# Fitting a helical minibinder to a cupin's β-strands

A binding site that mixes greasy and polar side chains poses a chemical problem. Covering hydrocarbon is usually favorable, but the same cover can strip water from nearby charged and hydrogen-bonding groups, which then need new partners. The β-strands of this target, an (S)-ureidoglycine aminohydrolase cupin domain-containing protein from Micrococcales, present just such a mixture.

Target sequence: MSYRLWAREDLRTGIWEVTPGEFKSTRPGYDEICQILSGSGTITEPDGSSFEIGPGTLFVTPAGWEGHWTIRETVRKMWVVKNVPADAEQ

Starting minibinder, 91 residues with three helices: SVEEENVSEEDDEEIEKGLNLLEKVMDLTIEIIENPKDPSDEMEQEIMDKLDQVVEMGNKFRNKMSKKNKKLFKKIFKKIDKKFLKALEKQ

Predicted structure:
């Protein structure tokens, strides 16, 4: 569930919330700064690396990023999203 | 291995700059939320430019933080979290 707090053409920010479960997320055509406000989980990236998320976790997911999310406790996230021009993505 | 033990001085300085840039992006974003009007074109461009620089540091930013930079990150997080929660309460 995502709530937009502010938006312009290429830049937006808001809140996101998800209950326990697993899913894959991608960043088609945008960069995102993620700040976890509450909850817990694990993110696994395609290179096999993983990191824990919880209150205070701050991370960046550039355009083209992929991640598998395992949510253990309902996660609330603040996010900032910037669109990336198609010819800058690679 | 323990990712933090072999952070070079060059990586450490670069990550510190990235954390400060990220703080600026988050401060500007929160400022917009607290004063609900469209940002100026200059403010929006500043956020976009700084975000691009932070994104270029992505893997270093997440995986190569020294003890010093983890401490800096915790300070930045506490400040931003407090400001953001205050901004949401005004919504």
């Amino acid at each position: 569930m995502s709530y937009r707090l502010w938006a312009r053409e290429d830049l937006r920010t808001g809140i996101w919330e998800v209950t326990p479960g697993e899913f894959k997320s991608t960043r088609p055509g945008y960069d995102e700064i993620c700040q976890i406000l509450s909850g817990s989980g694990t993110i696994t990236e395609p290179d096999g690396s993983s990191f824990e998320i919880g209150p205070g976790t701050l991370f960046v997911t550039p355009a083209g990023w992929e991640g598998h999310w395992t949510i253990r406790e309902t996660v609330r996230k603040m996010w900032v999203v910037k669109n990336v021009p198609a010819d800058a993505e690679q | 291995s323990v990712e933090e033990e072999n952070v070079s001085e060059e990586d450490d300085e670069e990550i510190e700059k990235g954390l400060n840039l990220l703080e600026k992006v988050m401060d500007l974003t929160i400022e917009i939320i607290e004063n609900p009007k469209d940002p100026s074109d200059e403010m929006e461009q500043e956020i976009m430019d700084k975000l691009d620089q932070v994104v270029e540091m992505g893997n270093k930013f997440r995986n190569k933080m020294s003890k010093k930079n983890k401490k800096l990150f915790k300070k930045i997080f506490k400040k931003i979290d407090k400001k953001f929660l205050k901004a949401l309460e005004k919504q």

All structures here were computer models, and the effects on binding were predicted from them, not measured. Each design was made from and compared with the current lead, initially the starting minibinder.

## 1. R62Y

Binder loop residue R62 formed a salt bridge with the target's E45 and lay against its F51 and F59. With tyrosine there, predicted affinity fell. The complex could not be modelled with confidence, but losing the charge that paired with E45 is a plausible cause.

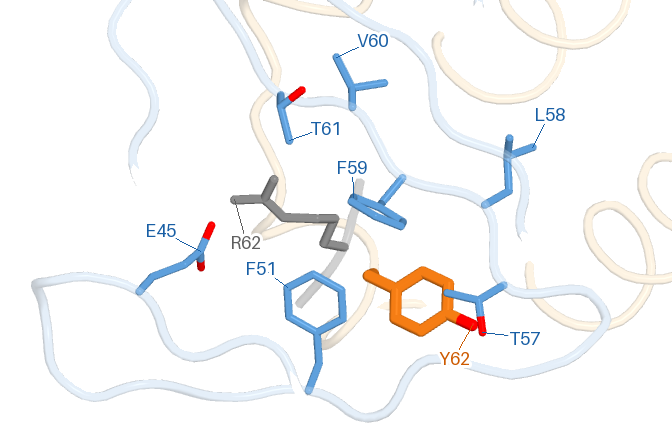
R62Y laid onto the earlier pose near target E45, F51 and F59, with the old side chain gray, the new one orange and target residues blue. Only one of the repeated predictions is pictured each time, with dashes for its possible hydrogen bonds; the text follows the consensus of the predictions, so the two can differ.

## 2. S40T

S40, in the binder loop before helix 2, only grazed the target's R8. Changing it to threonine lowered predicted affinity and left the binding arrangement uncertain. So marginal a contact does not explain the loss, though a branched side chain may have disturbed the loop.

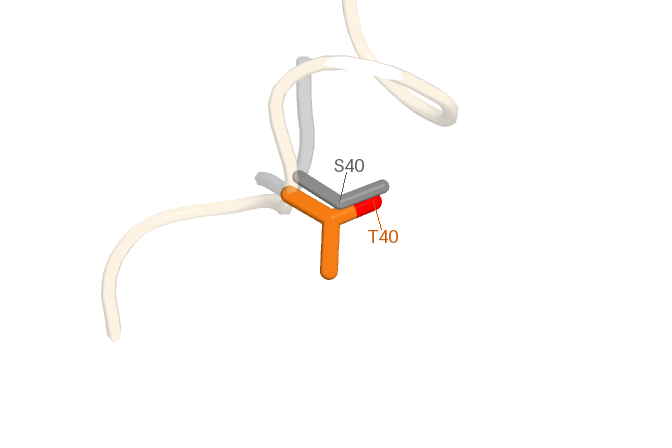
S40T, with no target residue close enough to be drawn.

## 3. V25L

On binder helix 1, V25 rested against the target's I33 and was lengthened to leucine. Predicted affinity stayed about the same. Leucine only brushed I33, so the extra carbon apparently added no useful packing.

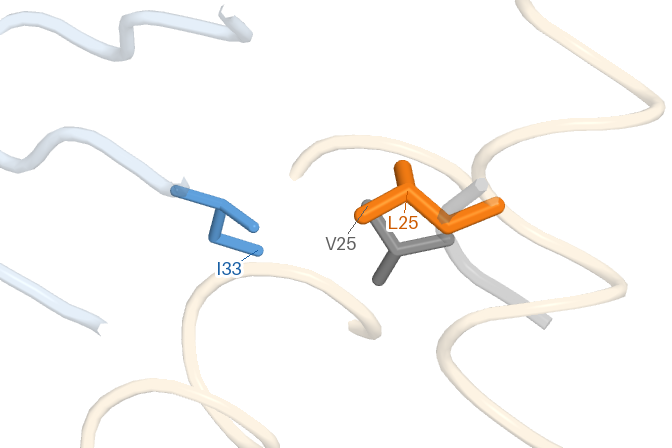
V25L beside target I33.

## 4. E44L

E44, on binder helix 2, lay against the target's R8 and formed a salt bridge with it. Leucine in its place brought a fall in predicted affinity. No reliable pose emerged, perhaps because hydrocarbon cannot replace a carboxylate as arginine's partner.

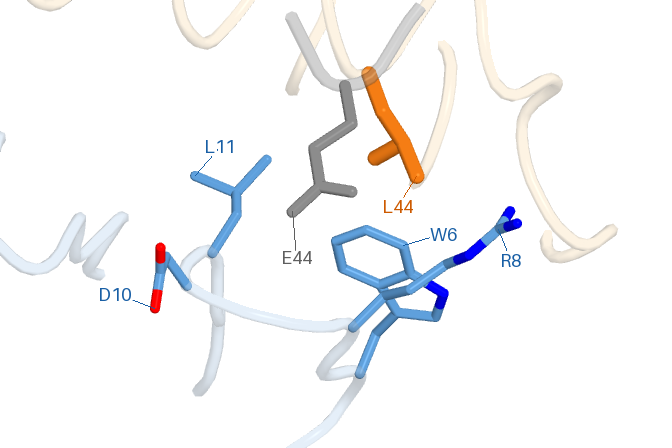
E44L with target W6, R8, D10 and L11.

## 5. F77Q

Glutamine replaced F77, which sat on binder helix 3 against the target's G56. Predicted affinity rose sharply, and this design became the current lead.

Q77 touched both G56 and L58 of the target, while binder E44 gained contact with target W6. Glycine leaves its backbone accessible, so a flexible, polar amide may have suited this spot better than a bulky ring and let the binder settle more favorably.

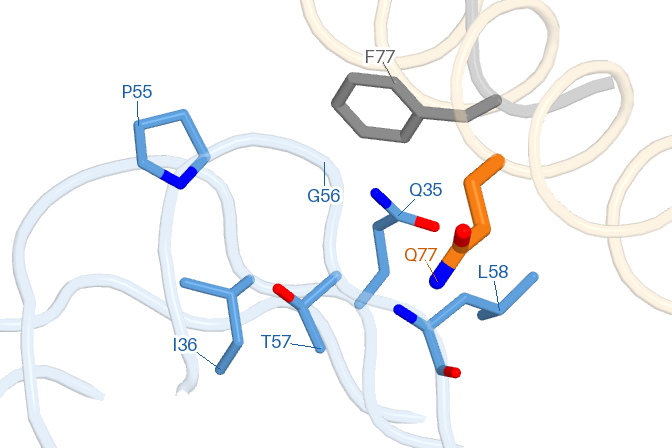
F77Q with target Q35, G56, T57 and L58.

## 6. T29E

T29, on binder helix 1, nestled against the target's T13, M78 and V80. Mutating it to glutamate caused a large fall in predicted affinity. The binder could not be placed confidently, probably because a longer, charged side chain would be buried on a largely nonpolar patch.

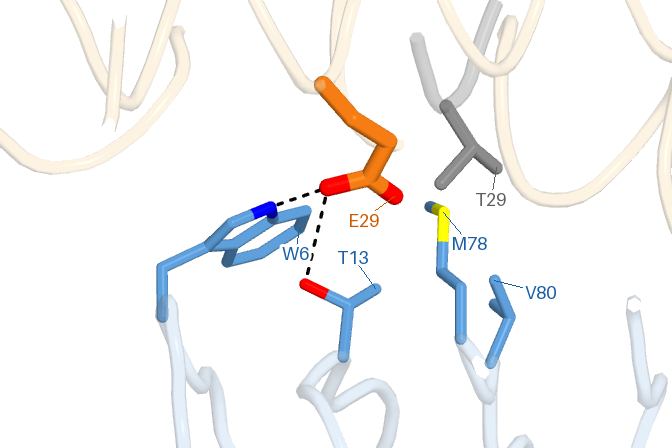
T29E among target W6, T13, M78 and V80.

## 7. E44K

This mutation reversed the charge of binder E44, which now touched the target's W6 as well as pairing with its R8. Predicted affinity fell steeply. There was no dependable model of the complex, but repulsion between lysine and arginine, in place of a salt bridge, is a likely reason.

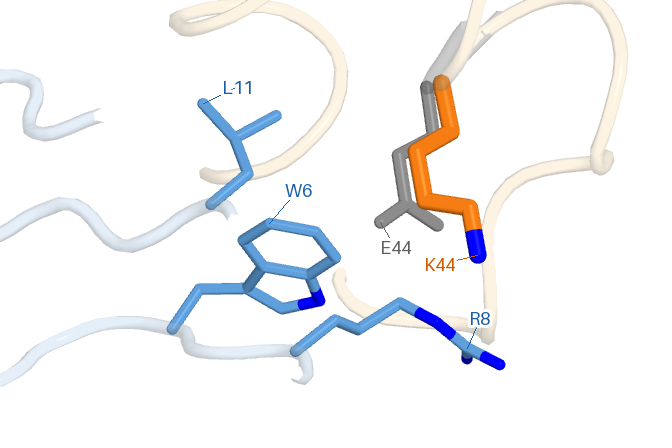
E44K facing target W6, R8 and L11.

## 8. L88A

Near the end of binder helix 3, L88 made only glancing contact with the target's L37 and R76. When it was trimmed to alanine, predicted affinity fell.

A88 had no consistent target contact. Elsewhere, binder E44 lost touch with target W6, and binder R62 lost its salt bridge to target E45. The leucine may have helped set the whole binder's orientation.

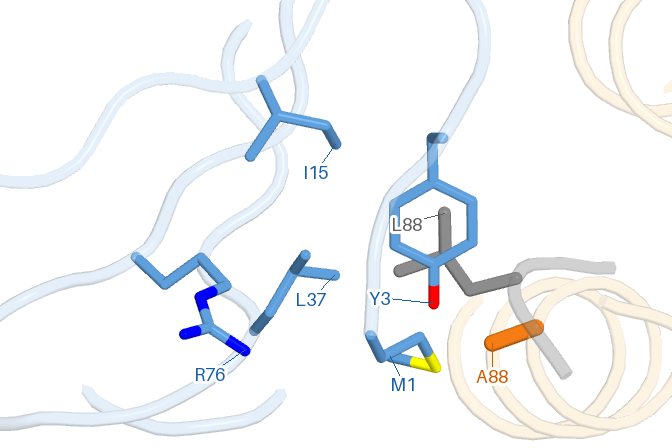
L88A with target I15, L37 and R76.

## 9. E44W

Tryptophan took the place of binder E44, the neighbor of target W6 and salt-bridge partner of target R8. The result was a large drop in predicted affinity, with no trustworthy pose. Aromatic rings can stack against arginine, but any such benefit apparently could not offset the lost charge and added bulk.

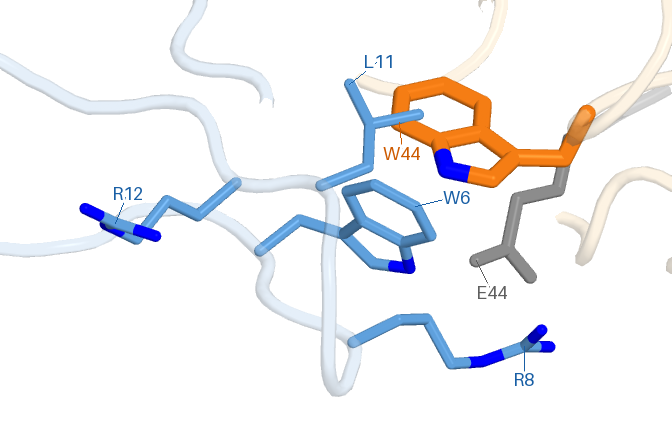
E44W laid onto the earlier pose, near target W6, R8, L11 and R12.

## 10. E44D

Aspartate shortened binder E44 by one carbon, keeping a negative charge at the position that met target W6 and R8. Predicted affinity fell far below that of the current lead, and the docking was uncertain. Charge alone therefore seemed insufficient. Together with leucine, lysine and tryptophan, this suggests that pairing with R8 required both glutamate's charge and its reach.

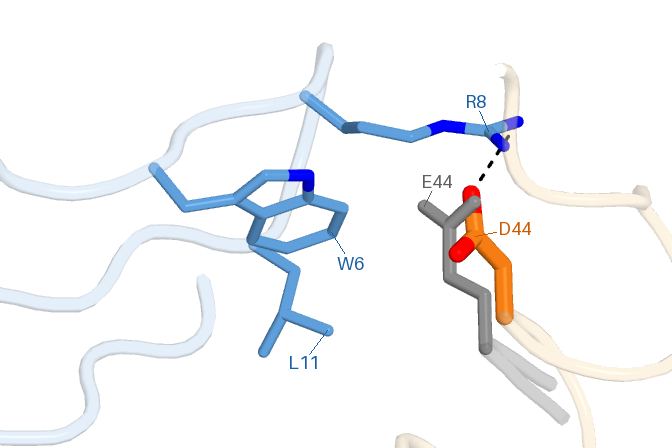
E44D opposite target W6, R8 and L11.

## 11. P39V

Binder loop residue P39 leaned on the target's W6 and made a backbone hydrogen bond to its R8. Valine raised predicted affinity, and the mutation joined F77Q in the current lead.

V39 kept both interactions, and binder M26 gained contact with target V80. The unchanged local contacts do not explain the gain, though removing proline's ring may have let the loop relax.

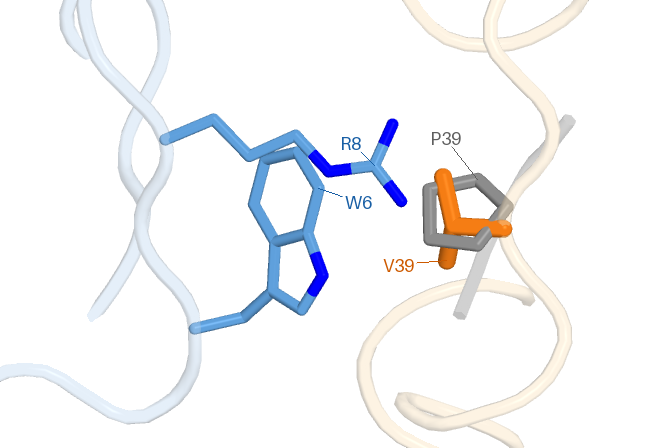
P39V next to target W6 and R8.

## 12. L51I

L51, on binder helix 2, touched the target's D31, I33 and K82. Swapping it for isoleucine left predicted affinity essentially level, so the current lead stood.

I51 kept I33 and K82 but not D31. Binder Q77 gained a backbone hydrogen bond to target Q35, which binder I80 also reached, while binder V25 lost target I33. These shifts may have cancelled out.

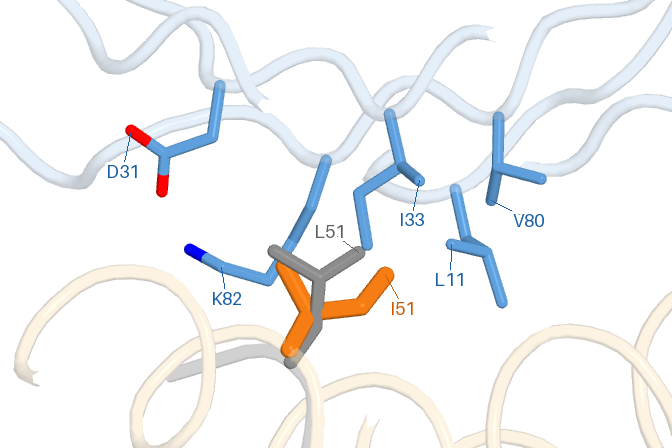
L51I with target D31, I33 and K82.

## 13. T29I

Binder T29, now resting on the target's T13 and V80, became isoleucine. Predicted affinity hardly moved, and the mutation was not kept. I29 held the same contacts, although binder L88 lost one with target I15. Set beside the glutamate result, this suggests that an uncharged, branched side chain mattered more here than threonine's hydroxyl.

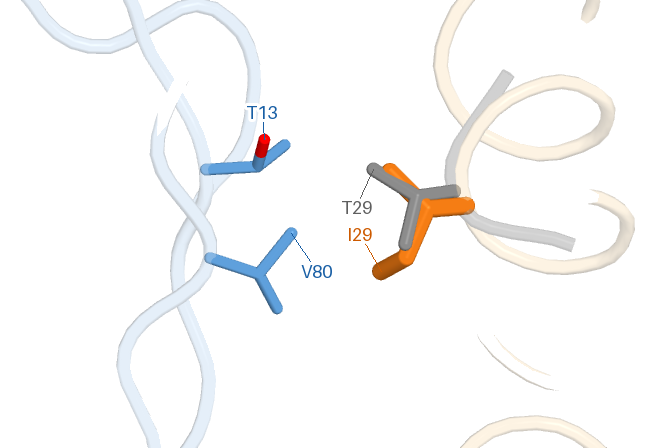
T29I against target T13 and V80.

## 14. D81T

On binder helix 3, D81 lay against the target's G56 and was changed to threonine. Predicted affinity rose, making this the current lead.

T81 stayed against G56 and added a hydrogen bond to target Q35. That bond probably helped, as may the removal of a charge that was costly to shield from water.

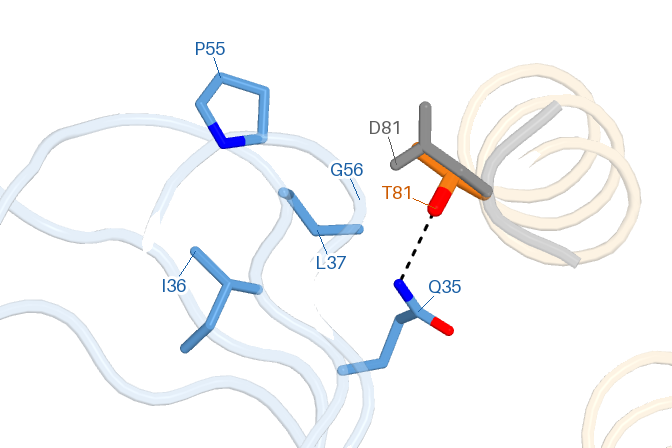
D81T near target Q35, L37 and G56.

## 15. N59M

N59, on binder helix 2, just skimmed the target's loop residue P62. Methionine made no appreciable difference to predicted affinity and was not carried forward. It found no lasting contact with the target, so its greasy side chain presumably had nothing there to cover.

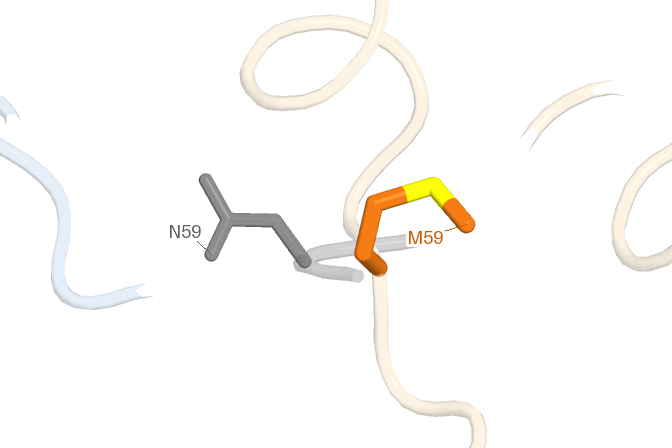
N59M with the old binder laid onto the new pose and no target residue close enough to be drawn.

## 16. M48A

M48 stretched from binder helix 2 across the target's D10, L11 and K82. Cutting it back to alanine left predicted affinity about where it was, and the current lead kept methionine.

A48 touched only K82. Binder V39 also lost its backbone hydrogen bond to target R8, and binder E44 its contact with target L11. Why these losses cost so little is unclear.

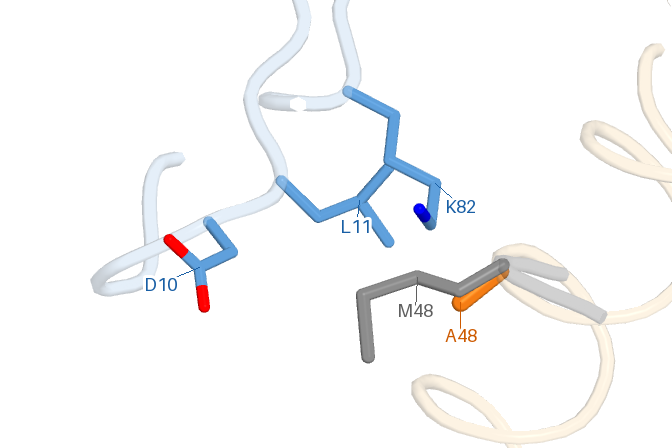
M48A with target D10, L11 and K82.

## 17. F84L

Leucine replaced F84, which pressed on the target's M78 from binder helix 3. A rise in predicted affinity followed, and this design took over as the current lead.

L84 reached target Q35 and L37 as well as M78, while binder M26 traded target V80 for Q35. The smaller, branched side chain probably fitted among these strand residues better than a flat ring.

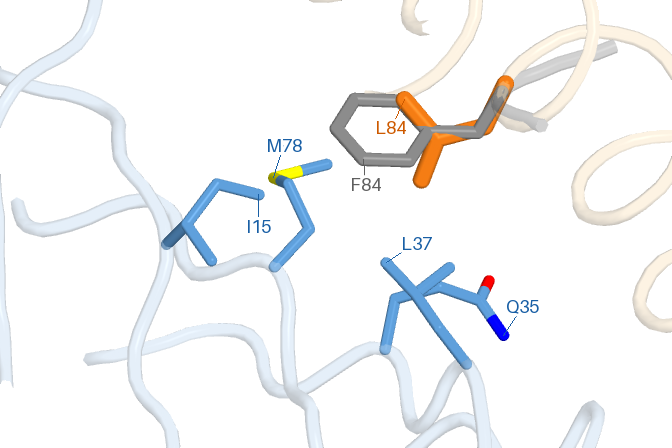
F84L among target I15, Q35, L37 and M78.

## 18. M48L

Binder M48, still lying across the target's D10, L11 and K82, was mutated to leucine. Predicted affinity held roughly steady, leaving the current lead in place. L48 preserved those contacts, while binder M26 lost target I33. As with alanine, the identity of this side chain seemed to matter little.

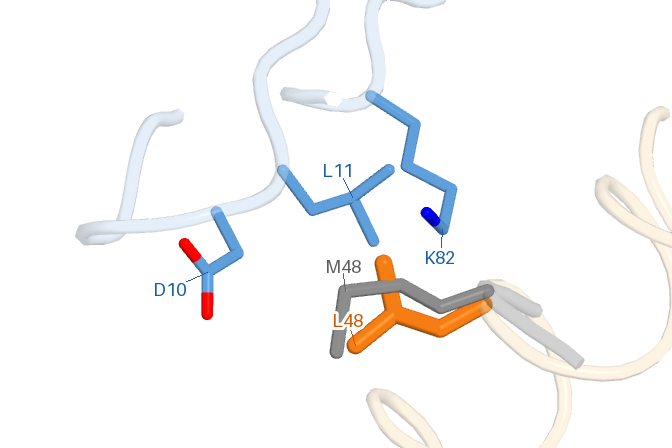
M48L beside target D10, L11 and K82.

## The best design

Design 17 ranked highest, carrying P39V, F77Q, D81T and F84L. Its predicted affinity was far above that of the start, and its interface was modelled with confidence.

Final sequence: SVEEENVSEEDDEEIEKGLNLLEKVMDLTIEIIENPKDVSDEMEQEIMDKLDQVVEMGNKFRNKMSKKNKKLFKKIQKKITKKLLKALEKQ

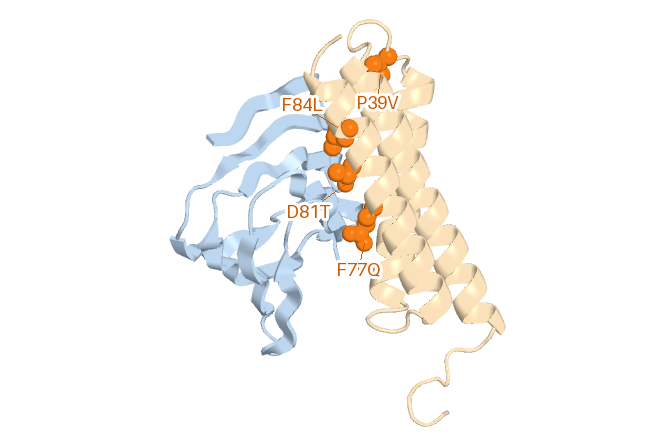
The final complex, with the target pale blue, the binder pale orange and the side chains that differ from the start as orange spheres.

## What this target wants from a binder

The predictions favor a largely nonpolar center, with binder L22, V25, M26, T29 and L51 covering the target's I33, L58, M78 and V80. Threonine or isoleucine suited binder position 29, whereas glutamate was heavily penalized.

Around the target's W6 and R8, they favor valine over proline at binder position 39, serine over threonine at 40 and, above all, glutamate at 44. Every replacement tried there lowered predicted affinity, even aspartate. Binder R62, paired with target E45, also appears worth keeping.

On binder helix 3, they favor neutral polar side chains at 77 and 81. In the final model, Q77 hydrogen-bonded to the backbone of target L58, and T81 to target Q35. Leucines suited binder positions 84 and 88, over the target's L37, M78 and I15. Phenylalanine at 77 or 84, aspartate at 81 and alanine at 88 look best avoided, while binder positions 25, 48, 51 and 59 tolerated the mutations tried without a predicted gain.